# Substitutions in a minibinder against a bacterial four-helix bundle protein

The target, a bacterial four-helix bundle protein: MRKHKTLHVWQRGHELALSVLRATDGSVPPRCWAVFDQLRRAAVSVEANIVEGYALGSRPQFRRHLRIALGSAAETECLIDLAQEAGYLGGEIAGPLRKSVDAALALLHGTLRSPGQSS

The starting 76-residue minibinder: MSEEDFDVDKVLDKAEELLAQGDPKAAFEYLKQHRKQLLKALFKDLFSPQALRILRTLGTVFGAYLQEEEEEEEEQ

The two are predicted to dock like this:
Amino acid sequence: MRKHKTLHVWQRGHELALSVLRATDGSVPPRCWAVFDQLRRAAVSVEANIVEGYALGSRPQFRRHLRIALGSAAETECLIDLAQEAGYLGGEIAGPLRKSVDAALALLHGTLRSPGQSS
Amino acid sequence: MSEEDFDVDKVLDKAEELLAQGDPKAAFEYLKQHRKQLLKALFKDLFSPQALRILRTLGTVFGAYLQEEEEEEEEQ
């Protein structure tokens, strides 16, 4: 079992989820609610799928959930970009979030790239 | 609410207790027993203090569990 890779991918997912929650915390203008809600949901789903996949106890189930987590991370990246373009997040906030989601994407891609039956 | 007697705070309290006793495996297994209800509570309101507590407790327990598992494998 590759527990050190699991720890790393989980750490990035956990950091991403907390970073997004912190970046969208506080008084949220009504025009931002739909985008921030989607952003929070996408980011938390990254970590939730990593943990859920691990808890199911088989490598095929873990890899399936990692693919879902990868999709959620890509959605998070798109929503960060959308929020910045719409003026809902400043570059000071969006920049670190983008770095965090890029790190999560890289580790998820790397973990899923491992040899085996990847479909 | 379909699970009126499910108490998120009690579940998290117990997991934290097990972690404080130095048993992250038991803490993780306990959270795993309740994972569907914990996830439901988490996604009910992602901005709530309860959602943040779920994430923090899960992170502390799962991180400690994975680190303990990695150390055991290295000794094999």

The binder's second and third helices and their connecting loop lie across a helical face of the target. There, target Leu7, Trp10, Val44, Val51 and Tyr54 offer nonpolar surface among charged residues such as Lys3, Arg22, Arg40 and Glu52.

All structures and outcomes here are computed rather than measured, so real binding may differ. Each round modifies the parent, the best design so far.

## Round 1: F47H

Does the F47H variant gain or lose affinity?

Prediction: Neither; affinity is about unchanged. In the binder's loop, Phe47 rests against target Arg40. Histidine keeps that contact, adds a hydrogen bond to it and reaches target Trp33, without evident benefit. The parent stays.

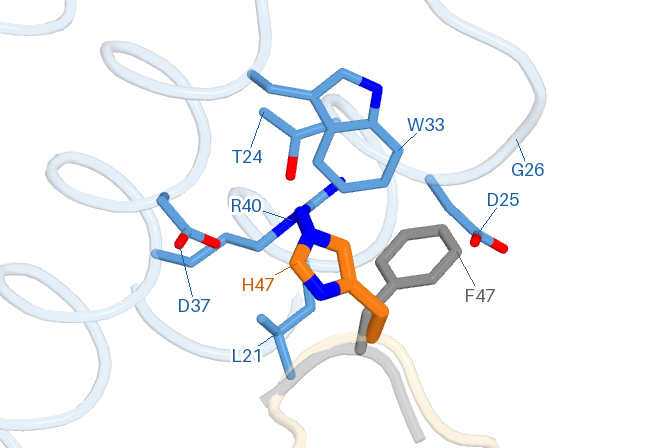
F47H near target Trp33 and Arg40, with the old side chain gray, the new one orange and target residues blue. Here and below, any dashes link polar atoms that lie close in one sampled model; the description keeps to bonds found in a majority of the models.

## Round 2: E69L

Could E69L cost the binder some grip?

Prediction: No, the grip stays much as before. On helix 3, leucine gives up Glu69's salt bridge to target Lys3 but still leans on that lysine, suggesting the charge pair is dispensable. The parent keeps Glu69.

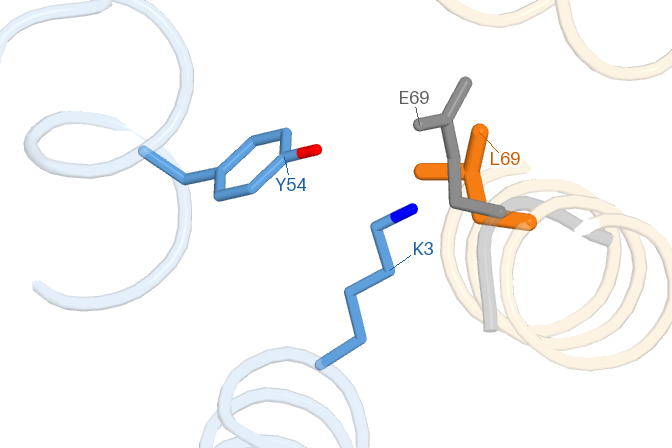
E69L with target Lys3 and Tyr54.

## Round 3: G59V/L66A

Will the G59V/L66A variant bind worse?

Prediction: Yes, far worse, and it is discarded. In the parent's helix 3, Gly59 grazes target Trp10, His14 and Glu47, while Leu66 nestles against target Thr6, Leu7 and Tyr54. The variant cannot be placed reliably. Valine may crowd the interface and alanine may leave a hollow, but their effects are not separated.

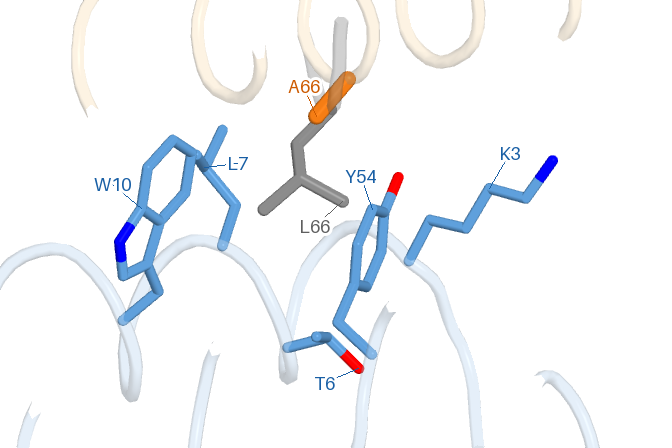
L66A with target Thr6, Leu7 and Tyr54.

## Round 4: L46K

Would swapping in L46K be an upgrade for binding?

Prediction: No, a downgrade. The loop's Leu46 covers target Arg40, Arg41 and Val44. With lysine, no dependable binding arrangement emerges, plausibly because a positive charge replaces nonpolar packing beside the arginines. Leu46 stays.

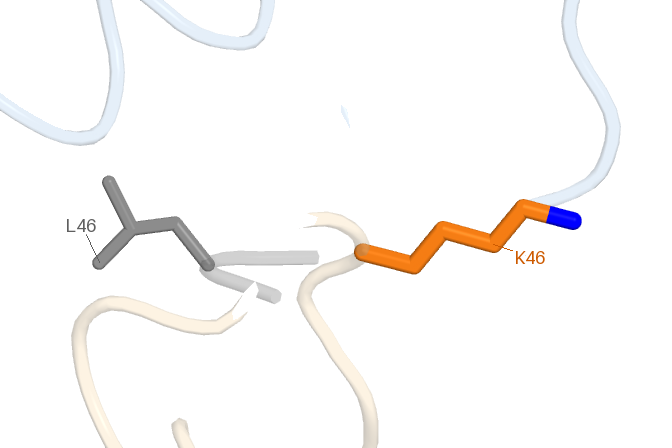
L46K, with the old binder overlaid on the new pose.

## Round 5: Y65F

Is complex formation favored or disfavored by Y65F?

Prediction: Neither; it is essentially unaffected. Either ring on helix 3 lies against target Tyr54, so the binder's hydroxyl seems to add little. The parent is unchanged.

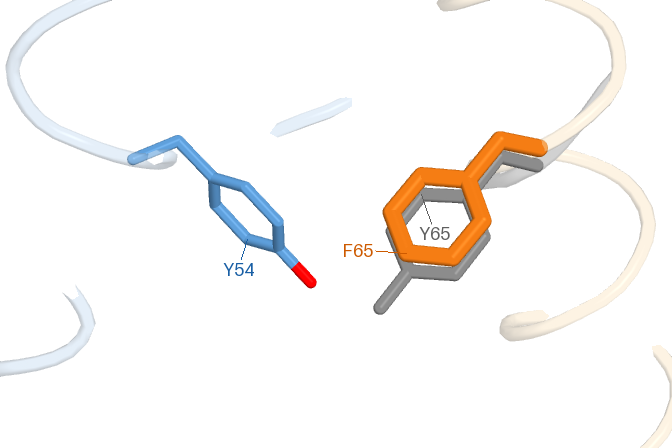
Y65F beside target Tyr54.

## Round 6: L42F/L46K

Does L42F/L46K raise or lower affinity?

Prediction: It lowers affinity sharply, and is dropped. Leu42 on helix 2 shares target Val44 with the loop's Leu46, and replacing both leaves the binder's placement uncertain. The setback exceeds that of L46K alone, suggesting that phenylalanine's bulk adds trouble, at least alongside the lysine.

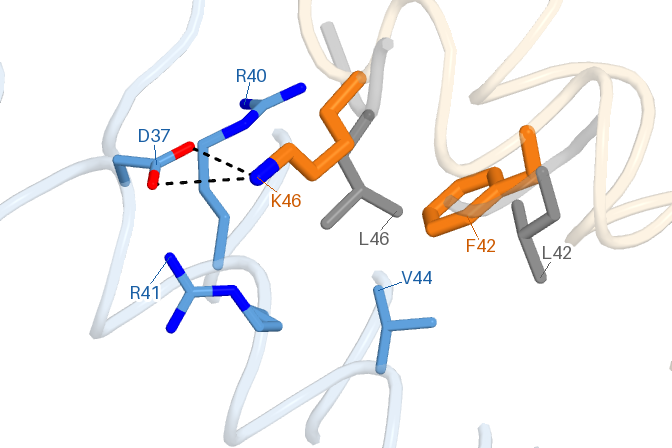
L42F/L46K with target Arg40, Arg41 and Val44.

## Round 7: L58I/E70W

Could L58I/E70W loosen the binder's hold?

Prediction: No, it holds about as before. On helix 3, Ile58 preserves leucine's contact with target Val51, while Trp70 keeps target His4 and adds Leu7. Elsewhere, binder Leu55 trades target Val44 for Ala17. Gains and losses may cancel, and neither substitution is kept.

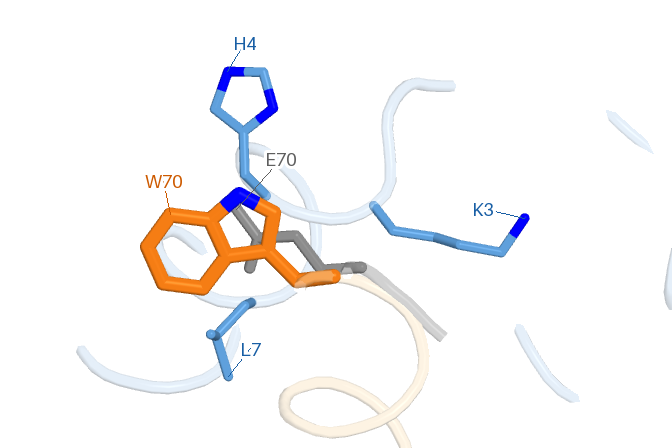
E70W with target Lys3, His4 and Leu7.

## Round 8: E73V

Is the E73V variant going to bind worse?

Prediction: No, about equally. Glu73, late in helix 3, forms a salt bridge with target Lys3, whereas valine finds no lasting partner. Binder Glu69 also pairs with that lysine and may cushion the loss. The parent stands.

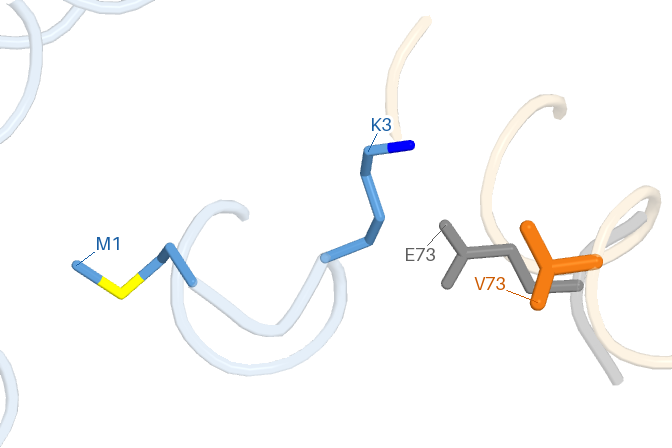
E73V with target Met1 and Lys3.

## Round 9: F62I

Suppose F62I goes in. Is that an upgrade?

Prediction: No, more of a wash. Phe62 on helix 3 sits among target Trp10, Val51 and Tyr54. Isoleucine loses Tyr54, and some packing elsewhere disappears, but a smaller hydrophobic side chain apparently suffices. Phe62 remains.

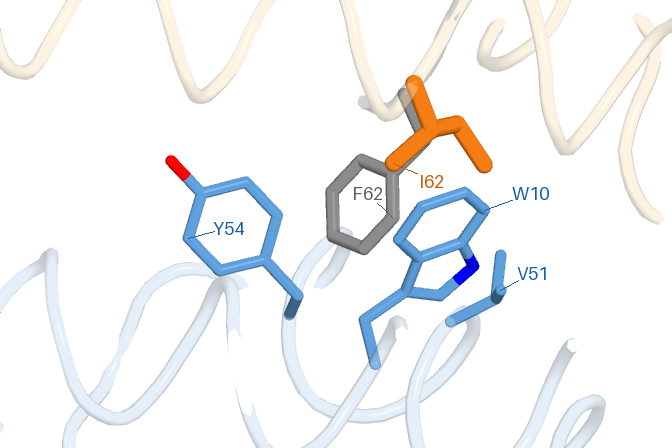
F62I with target Trp10, Val51 and Tyr54.

## Round 10: E70I

Does E70I favor or disfavor complex formation?

Prediction: It favors it, and this variant becomes the parent. Glu70 meets only target His4, while isoleucine also engages target Lys3 and Leu7. Tryptophan reached Leu7 too, without a gain when paired with L58I, so isoleucine's compact shape may matter as well as its nonpolar character.

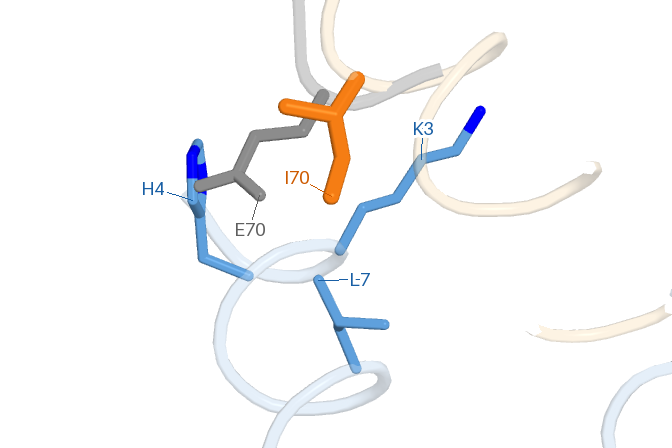
E70I with target Lys3, His4 and Leu7.

## Round 11: F47R

Does the binder gain or lose affinity with F47R?

Prediction: It gains affinity, and Arg47 is carried forward. In the current parent, Phe47 touches target Val28, Trp33, Phe36, Asp37 and Arg40. Arginine retains only Arg40, bringing like charges together, and binder Leu46 loses its backbone hydrogen bond to that residue. These contacts do not explain the gain.

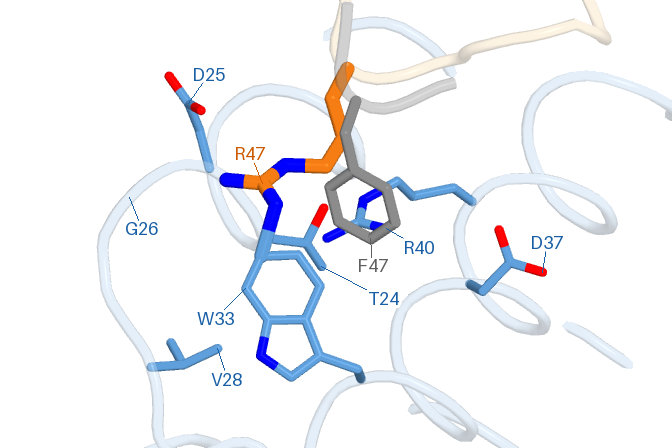
F47R with target Val28, Trp33, Asp37 and Arg40.

## Round 12: G59V/F62I

Could G59V/F62I cost the binder some grip?

Prediction: Yes, the grip loosens greatly, so the parent stays. Val59 presses on target Trp10 and His14, which glycine only brushed. Ile62 keeps phenylalanine's partners, but binder Leu55 loses target Leu18 and Val44. Since F62I alone was neutral in an earlier parent, crowding by valine is the likelier cause.

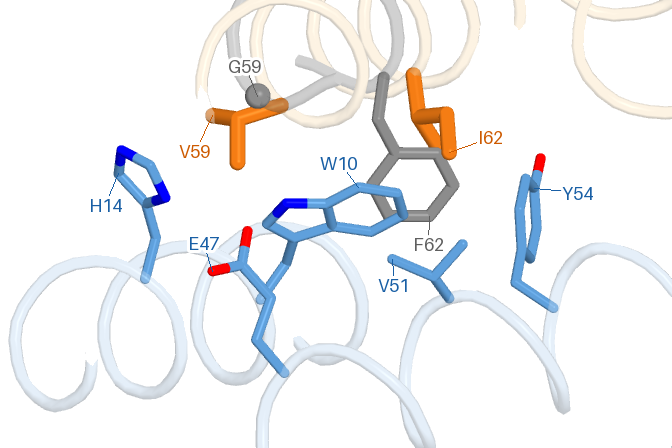
G59V/F62I with target Trp10, His14, Val51 and Tyr54.

## Round 13: Y65V

Will the Y65V variant bind worse?

Prediction: No, about equally. Valine scarcely reaches target Tyr54, where Tyr65 rested, while binder Phe28 picks up contact with that ring, perhaps compensating. Position 65 appears tolerant, though the parent keeps tyrosine.

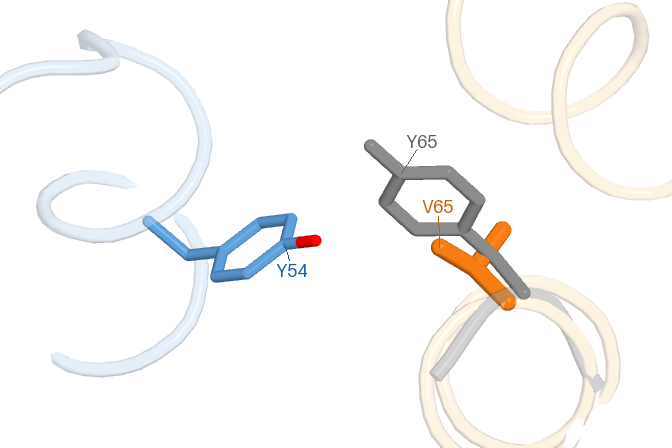
Y65V beside target Tyr54.

## Round 14: L39K/R56E

Would introducing L39K/R56E be an upgrade for binding?

Prediction: Yes, an upgrade, and both join the parent. On helix 2, Leu39 only skims target Ala48 and Glu52, whereas lysine forms a salt bridge with Glu52. On helix 3, Glu56 turns a like-charge encounter with target Arg22 into another salt bridge. Better charge matching probably helps, though neither substitution is tested alone.

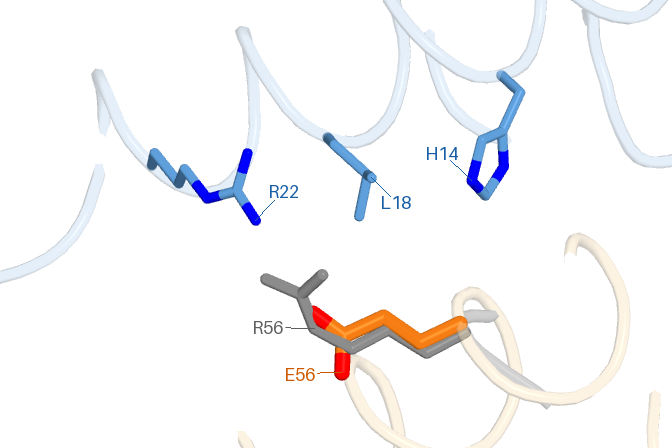
R56E with target His14, Leu18 and Arg22.

## Round 15: R35H/F62H

Is complex formation favored or disfavored by R35H/F62H?

Prediction: Strongly disfavored, and the pair is dropped. On helix 2, His35 loses arginine's salt bridge to target Glu52. His62 still meets target Trp10, Val51 and Tyr54, but puts a polar ring in that hydrophobic patch, and binder Leu58 and Tyr65 lose their packing. Either substitution, or both, could be responsible.

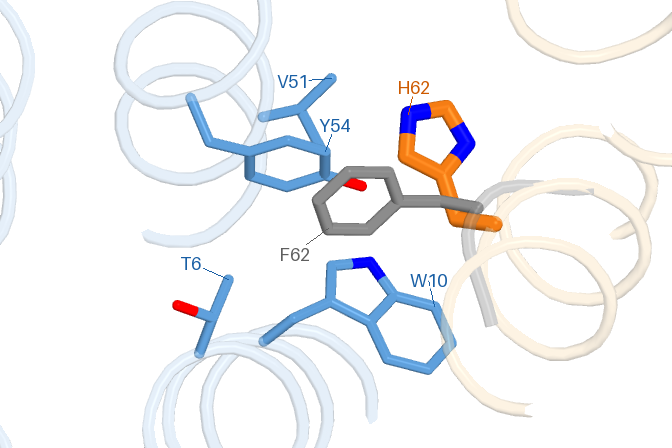
F62H with target Trp10, Val51 and Tyr54.

## Round 16: F43Y

Does the F43Y variant gain or lose affinity?

Prediction: It loses affinity. Phe43 on helix 2 lies over target Val44 and Ala48, and tyrosine keeps only Val44. Its hydroxyl may fit poorly against this nonpolar surface. Phe43 stays.

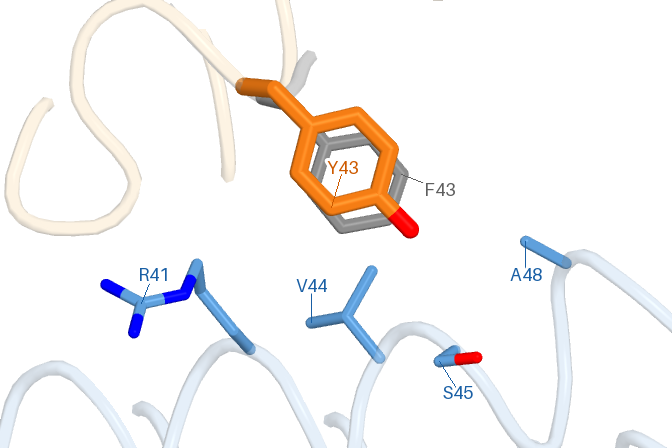
F43Y with target Val44 and Ala48.

## The final design

The best design comes from round 14, carries L39K/F47R/R56E/E70I and is predicted to bind far better than the start, with a confidently modelled interface.

Its sequence: MSEEDFDVDKVLDKAEELLAQGDPKAAFEYLKQHRKQLKKALFKDLRSPQALRILETLGTVFGAYLQEEIEEEEEQ

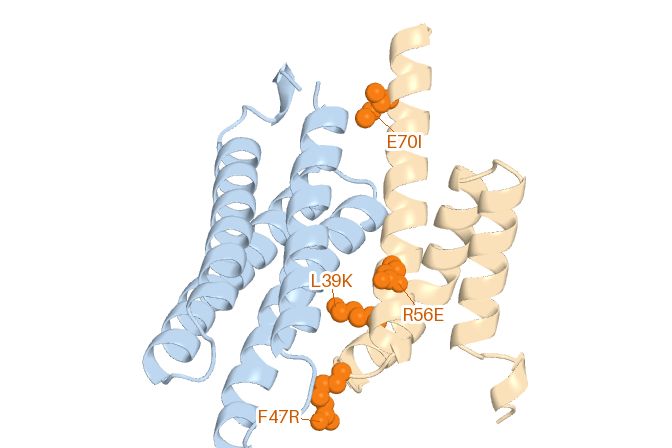
The final complex, with the target pale blue, the binder pale orange and the substituted side chains as orange spheres.

## What this target wants

The predictions favor a hydrophobic center: binder Leu42, Phe43, Leu46 and Leu55 around target Val44, and binder Leu58, Phe62 and Leu66 across target Val51, Trp10 and Tyr54. Binder Ile70 extends that packing toward the target's N-terminus.

Around this center, they favor matched charges, with binder Arg35 and Lys39 facing target Glu52, and binder Glu56 facing target Arg22. Arginine is also preferred at binder position 47, for unclear reasons, while positions 65, 69 and 73 tolerate the substitutions tried.

On the binder, the predictions argue against lysine at 46 and tyrosine at 43. Paired substitutions suggest keeping Gly59 small and, less certainly, avoiding extra bulk at 42, alanine at 66 and histidine at 35 or 62.